Our target is a pectinesterase inhibitor domain-containing protein from Camellia sinensis: MKLTKSDWRASDADIRGLTEIAIDLASSKARDILVFNSHRYGSCYKNYQDAIRDLEQTKKLFYDGDYKCIAVKVNDVKEEVRDCKNQFENSVNYSSDRRRWNKEFEILFNVIKVSSKSLYDDSYSSFTRLP

We start from this 94-residue minibinder: MSEEEREELLRRLREAAEEVARTGSREDLRRLQAIFEEVAEAYGSTIEGLIRLAEVVLEIADEYKDSPEVSEFLRSILRRLIALIRRLQEAARQ

The predicted pose of the binder on its target:
Amino acid sequence: MKLTKSDWRASDADIRGLTEIAIDLASSKARDILVFNSHRYGSCYKNYQDAIRDLEQTKKLFYDGDYKCIAVKVNDVKEEVRDCKNQFENSVNYSSDRRRWNKEFEILFNVIKVSSKSLYDDSYSSFTRLP
Amino acid sequence: MSEEEREELLRRLREAAEEVARTGSREDLRRLQAIFEEVAEAYGSTIEGLIRLAEVVLEIADEYKDSPEVSEFLRSILRRLIALIRRLQEAARQ
Repeated sequence: MKLTKSDWRASDADIRGLTEIAIDLASSKARDILVFNSHRYGSCYKNYQDAIRDLEQTKKLFYDGDYKCIAVKVNDVKEEVRDCKNQFENSVNYSSDRRRWNKEFEILFNVIKVSSKSLYDDSYSSFTRLP
Repeated sequence: MSEEEREELLRRLREAAEEVARTGSREDLRRLQAIFEEVAEAYGSTIEGLIRLAEVVLEIADEYKDSPEVSEFLRSILRRLIALIRRLQEAARQ
């Protein structure tokens, strides 16, 4: 499918849409990884439980329009994924799956952070004067 | 496509963005658009590929946020990527 000319009147709703998509994909991936790790690796189970909780909180911040706080929550999720990576023993098959997951998460986290910052910066750059 | 080839495409994309930021010319903007289409083809049209492309667009938009020409181009690209990703998500939900 090729990029085509689209409606040029697209708004912040499109950026909100990307943010929502990325949060949902990150949540779905974290849940899949939790199931995969429930009996095989044990040591990462708590990390992904905590990551899922933080992503649910991120979704609530998104729906509340609190885009500034989203970056803080995503950093919490990123820390949990990173802590799991650092605990991990190397094996060829095991390491390959972990590298793919971490790369996919890194992409999603960056999209969430930058798109939510764009929503925040647009509001911020319009400066409201002090009352 | 190899990682080295992808990195070369991204280098060319950043160079084209720099020229638009420097000159503001329509010719440089057309060049940027042409190189972006090369990059987009290399990333593919799956949801994962489009999300990776959106990440690249966001990064370069931040690097060139002080250039109105580059920023406007990349915002237009991002809007189209979002619309396409949403259509693919809708189709996948069946």

The site is largely helical. Binder helix 3 lies against the target's L25, I107, N110, V111 and V114, while helix 4 meets its D14, L18 and I21. Keep in mind that every structure and binding effect here is computed, not measured.

## Mutant 1: I51R

I51R is predicted to bind less strongly than our starting design. This helix 3 isoleucine rests on target L25, and with arginine no reliable binding pose emerges. A long, charged side chain probably suits that hydrophobic spot poorly.

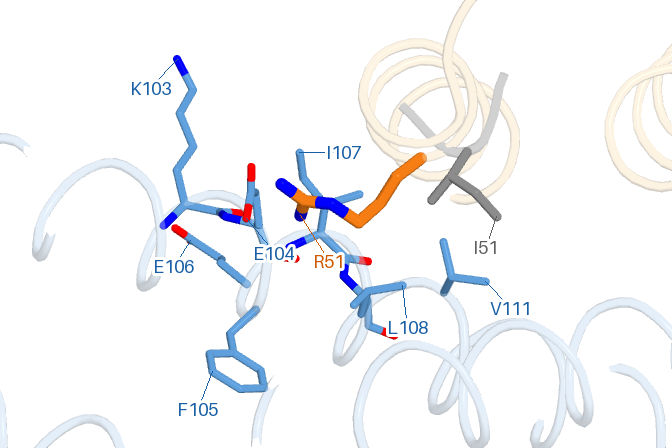
I51R overlaid on the earlier pose, with the old side chain gray, the new one orange, and target residues, including I107, L108 and V111, blue. Dashes in these pictures mark polar contacts in a single prediction; some don't hold up in repeat predictions, and the text doesn't count them.

## Mutant 2: R79N

What R79N does to predicted binding is improve it. On helix 4, arginine grazes target W8, S11 and D14; asparagine grazes only D14. Elsewhere, binder E48 loses its like-charge encounter with target E104, which may explain the gain. This becomes the current lead.

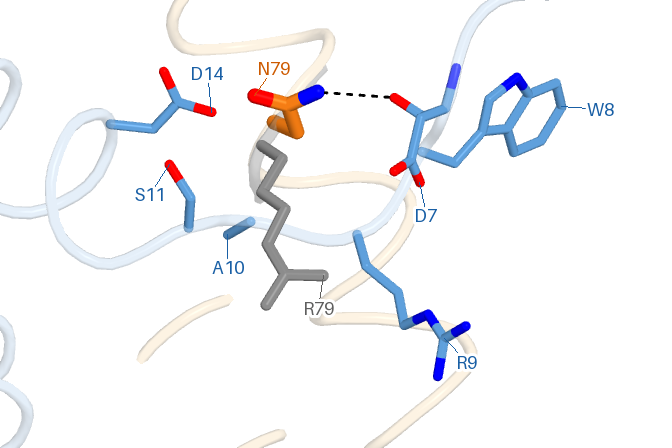
R79N with target W8, S11 and D14.

## Mutant 3: R80D

Next we make R80D, and the computed outcome is a steep decline. This helix 4 arginine only brushes target L3 and T4, yet the mutant has no dependable pose. Charge reversal may matter, but such light contacts don't explain the loss.

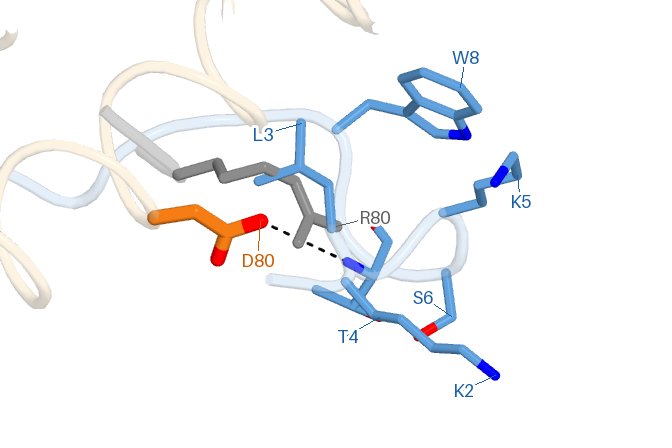
R80D with target L3, T4 and W8.

## Mutant 4: L58I and R87H

The L58I, R87H mutant is expected to bind far less strongly. Binder L58 sits against target V111 and V114, while R87 has no lasting partner. The pose becomes uncertain. Isoleucine's branching near the backbone may fit badly, though either substitution could be responsible.

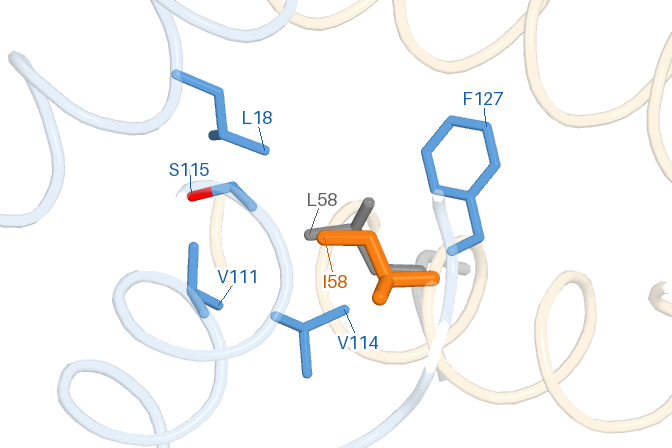
L58I with target V111, V114 and S115.

## Mutant 5: I82M and R86Q

What do I82M and R86Q do to modelled binding? They reduce it. On helix 4, I82 contacts target D14 and L18, and R86 contacts target G17 and I21. The mutant cannot be placed confidently; flexible methionine or shorter glutamine may loosen that packing.

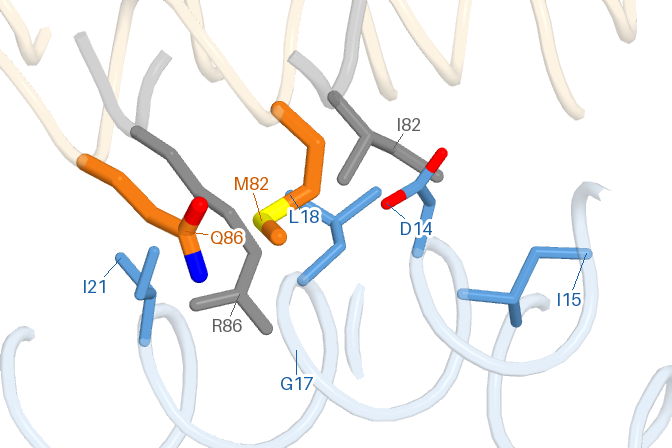
I82M and R86Q with target D14, L18 and I21.

## Mutant 6: N79I and Q89A

We introduce N79I and Q89A, and predicted binding declines. The pose moves, with I79 only skimming target S11 and D14. Alanine gives up glutamine's contact with target I21, so lost reach at position 89 is a plausible contributor.

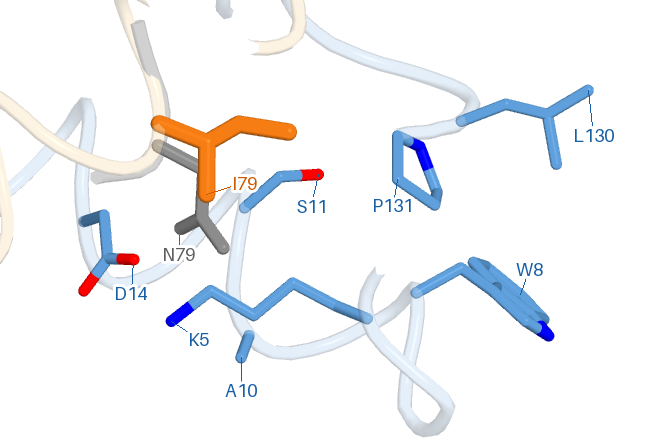
N79I with target S11 and D14.

## Mutant 7: E55I and L58F

E55I with L58F is predicted to bind much more weakly. Binder E55 lies across target I107, N110 and V111, hydrogen-bonding to N110. Isoleucine cannot make that bond, and phenylalanine may crowd the target's valines. Without a trustworthy pose, both explanations remain guesses.

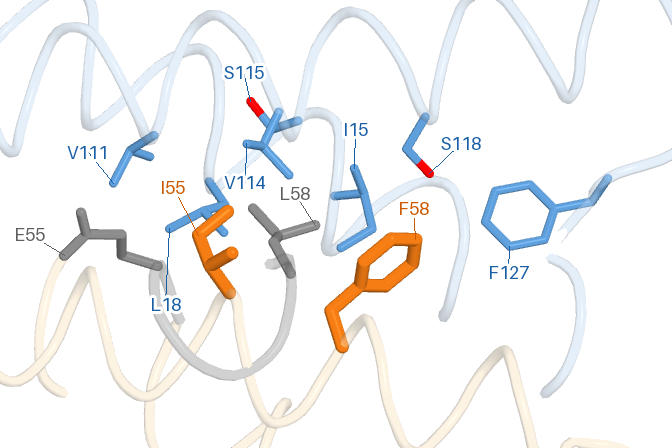
E55I and L58F with target V111, V114 and F127.

## Mutant 8: E3Q and E55Y

The computed effect of E3Q and E55Y is to reduce binding sharply. Glutamine cannot keep the salt bridge from E3, on helix 1, to target K103, and tyrosine may be too bulky beside target N110. Again, no convincing pose appears.

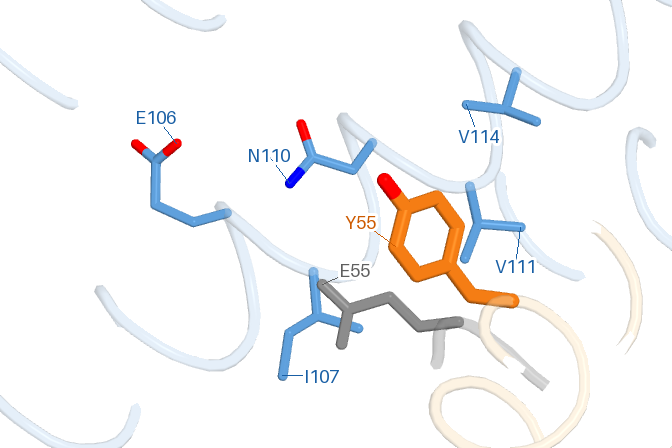
E55Y with target I107, N110 and V111.

## Mutant 9: I77Y and Q89L

We change helix 4 with I77Y and Q89L, and the prediction is a decline. Tyrosine loses a glancing contact with target W8, while leucine stays on target I21. The binder shifts, bringing A61 and L78 onto target F127 and giving R86 a salt bridge with target D14. These apparent gains leave the decline unexplained.

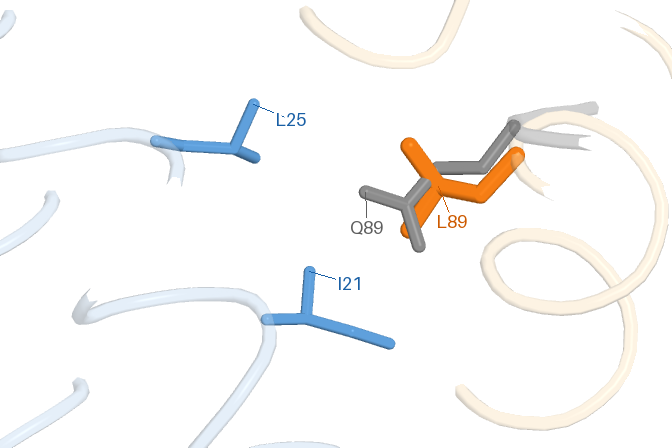
Q89L with target I21 and L25.

## Mutant 10: I51L and E59V

The I51L, E59V mutant is expected to bind more strongly. As the pose adjusts, position 51 moves from target L25 to V111, and position 59 trades a hydrogen bond with target N110 for packing against V114. Binder R52 and E55 lose some packing, but covering the target's valines with nonpolar side chains may outweigh that. We carry both substitutions forward.

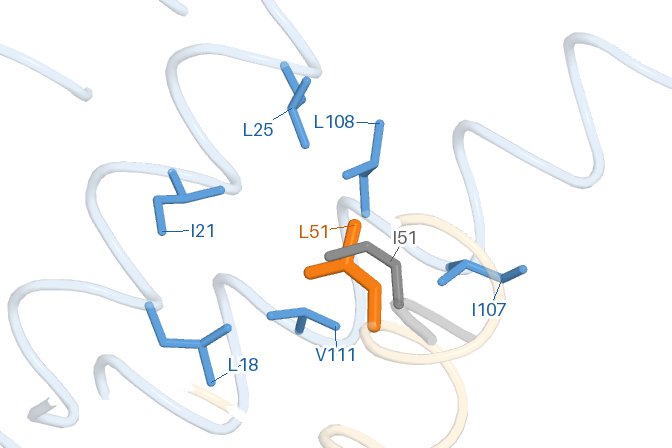
I51L with target L25, L108 and V111.

## Mutant 11: F36L and I82D

What F36L and I82D do, relative to the current lead, is reduce predicted binding. Position 36, on helix 2, has no persistent target contact either way. Position 82 goes from target D14 and L18 to G17 and L18 in an altered pose. Aspartate is probably unwelcome between an acid and a leucine.

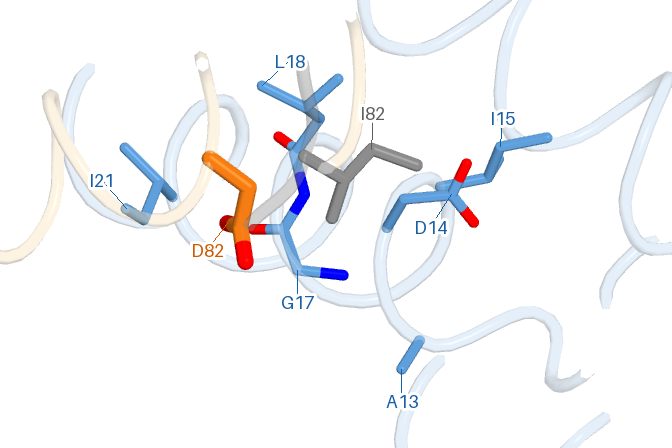
I82D with target D14, G17 and L18.

## Mutant 12: R80Y and I82Y

Now we make R80Y and I82Y, and computed binding is essentially unchanged. The binder repositions, and Y82 adds target G17 and I21 to isoleucine's contacts. However, Y80 loses arginine's packing with target L3 and its hydrogen bond to the target's K2 backbone. Gain and loss may cancel, and we keep neither substitution.

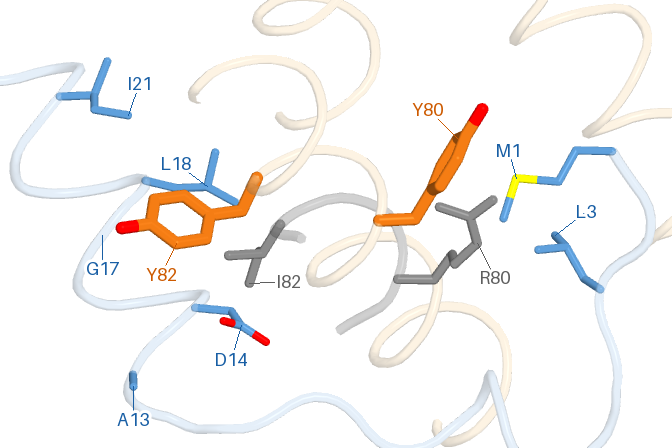
R80Y and I82Y with target L3, L18 and I21.

## Mutant 13: G44A and I82A

G44A with I82A is predicted to bind less strongly. Position 44, on helix 2, stays without a steady partner. A82 retains target L18 but loses D14, and in the shifted pose binder Q89 leaves target I21. Alanine probably underfills position 82.

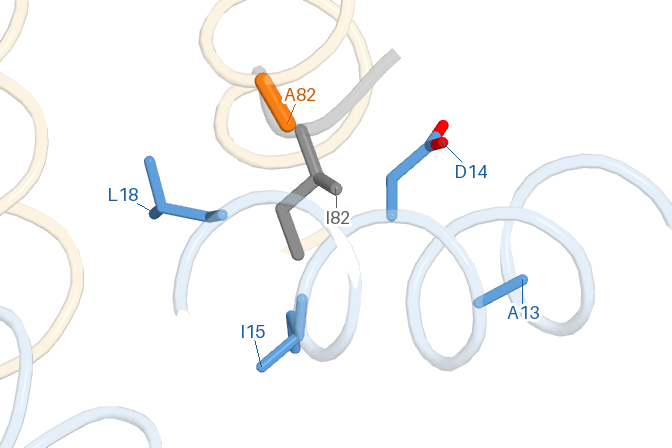
I82A with target D14 and L18.

## Mutant 14: E72D and N79R

What E72D and N79R do to modelled binding is improve it greatly. Neither helix 4 position has a stable contact beforehand. Now D72 rests on target W8 and forms a salt bridge with R9. Binder R79 lies along the target's D7 to A10 loop, hydrogen-bonding to the D7 backbone and pairing with D14. Both substitutions enter the current lead.

Notice that this restores the arginine we removed earlier. Its value apparently depends on context, perhaps on D72 or the intervening change of pose.

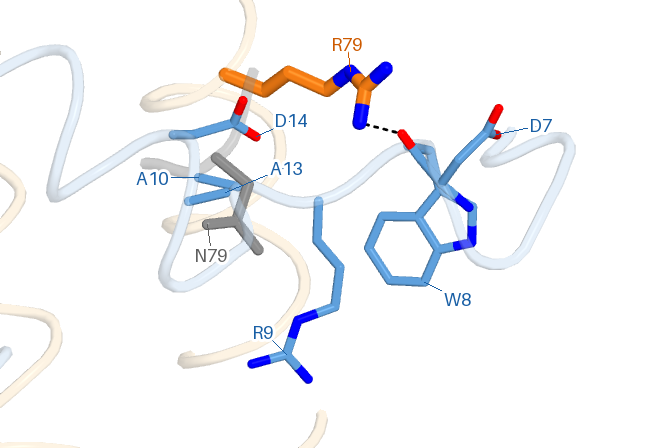
N79R with target D7, W8, R9 and D14.

## Mutant 15: E48I and Q89W

We substitute E48I and Q89W, and the predicted outcome is an improvement. Position 48, on helix 3, extends from target I107 to E104 and L108 as well, shedding a negative charge near that glutamate. Tryptophan keeps target I21 and also reaches D24 and L25. Broader nonpolar coverage probably helps, and we keep the pair.

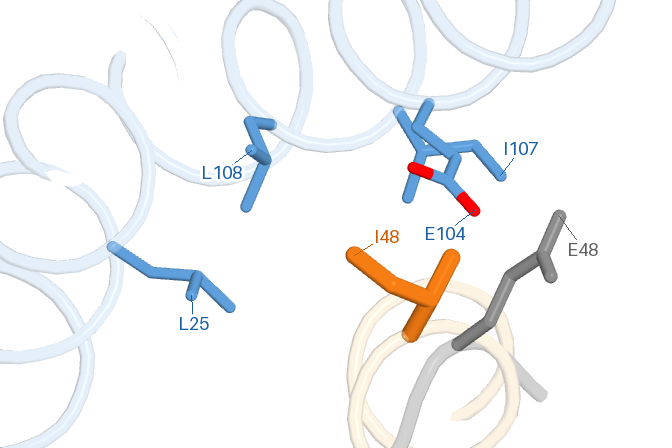
E48I with target E104, I107 and L108.

## Mutant 16: A54V

A54V is expected to bind far less strongly. Both side chains touch target L18 from helix 3, but elsewhere binder V59 leaves target V114, and binder R75 and R79 lose hydrogen bonds to the target loop's backbone. Other contacts form, yet valine's extra bulk may disturb a close fit.

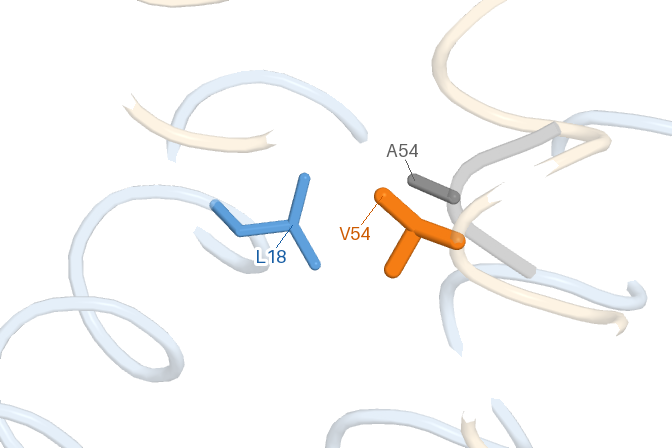
A54V with target L18.

## Mutant 17: D62V and S76V

We make D62V and S76V, and computed binding stays about level. On helix 3, V62 keeps target Y124 and adds F127. On helix 4, serine's faint contacts with target W8 and R9 give way to packing against L3 and W8. The added contacts bring no clear benefit, so the current lead stands.

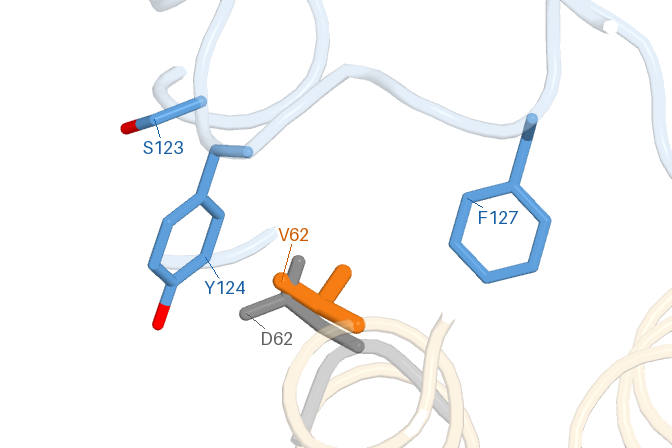
D62V with target S123, Y124 and F127.

## The design and its lessons

Our best design is mutant 15, predicted to bind far better than the start. It carries E48I, I51L, E59V, E72D and Q89W, with R79 restored: MSEEEREELLRRLREAAEEVARTGSREDLRRLQAIFEEVAEAYGSTIIGLLRLAEVVLVIADEYKDSPEVSDFLRSILRRLIALIRRLWEAARQ

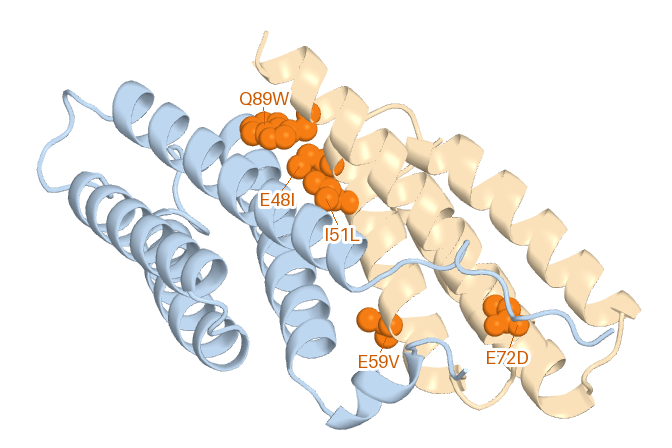
The final complex, with the target pale blue, the binder pale orange, and side chains that differ from the start as orange spheres.

So what does this target want? Remember that many substitutions come in pairs, so individual preferences are inferences. On binder helix 3, the predictions favor aliphatic I48, L51, L58 and V59 over the target's I107, L108, V111 and V114. They also favor keeping glutamate at 55 and a small alanine at 54, against target L18.

On helix 4, they favor a substantial, largely nonpolar residue at 82, such as isoleucine, and a broad tryptophan at 89, which joins I85 on target I21. At the target's loop, they favor complementary polar chemistry, with binder D72 meeting target R9 and binder R79 bonding to the backbone.

The predictions argue against arginine at 51, extra bulk at 54, aspartate at 80 or 82, and alanine at 82 or 89. They also counsel caution in replacing E55 or L58, since every mutant that does so loses a reliable pose.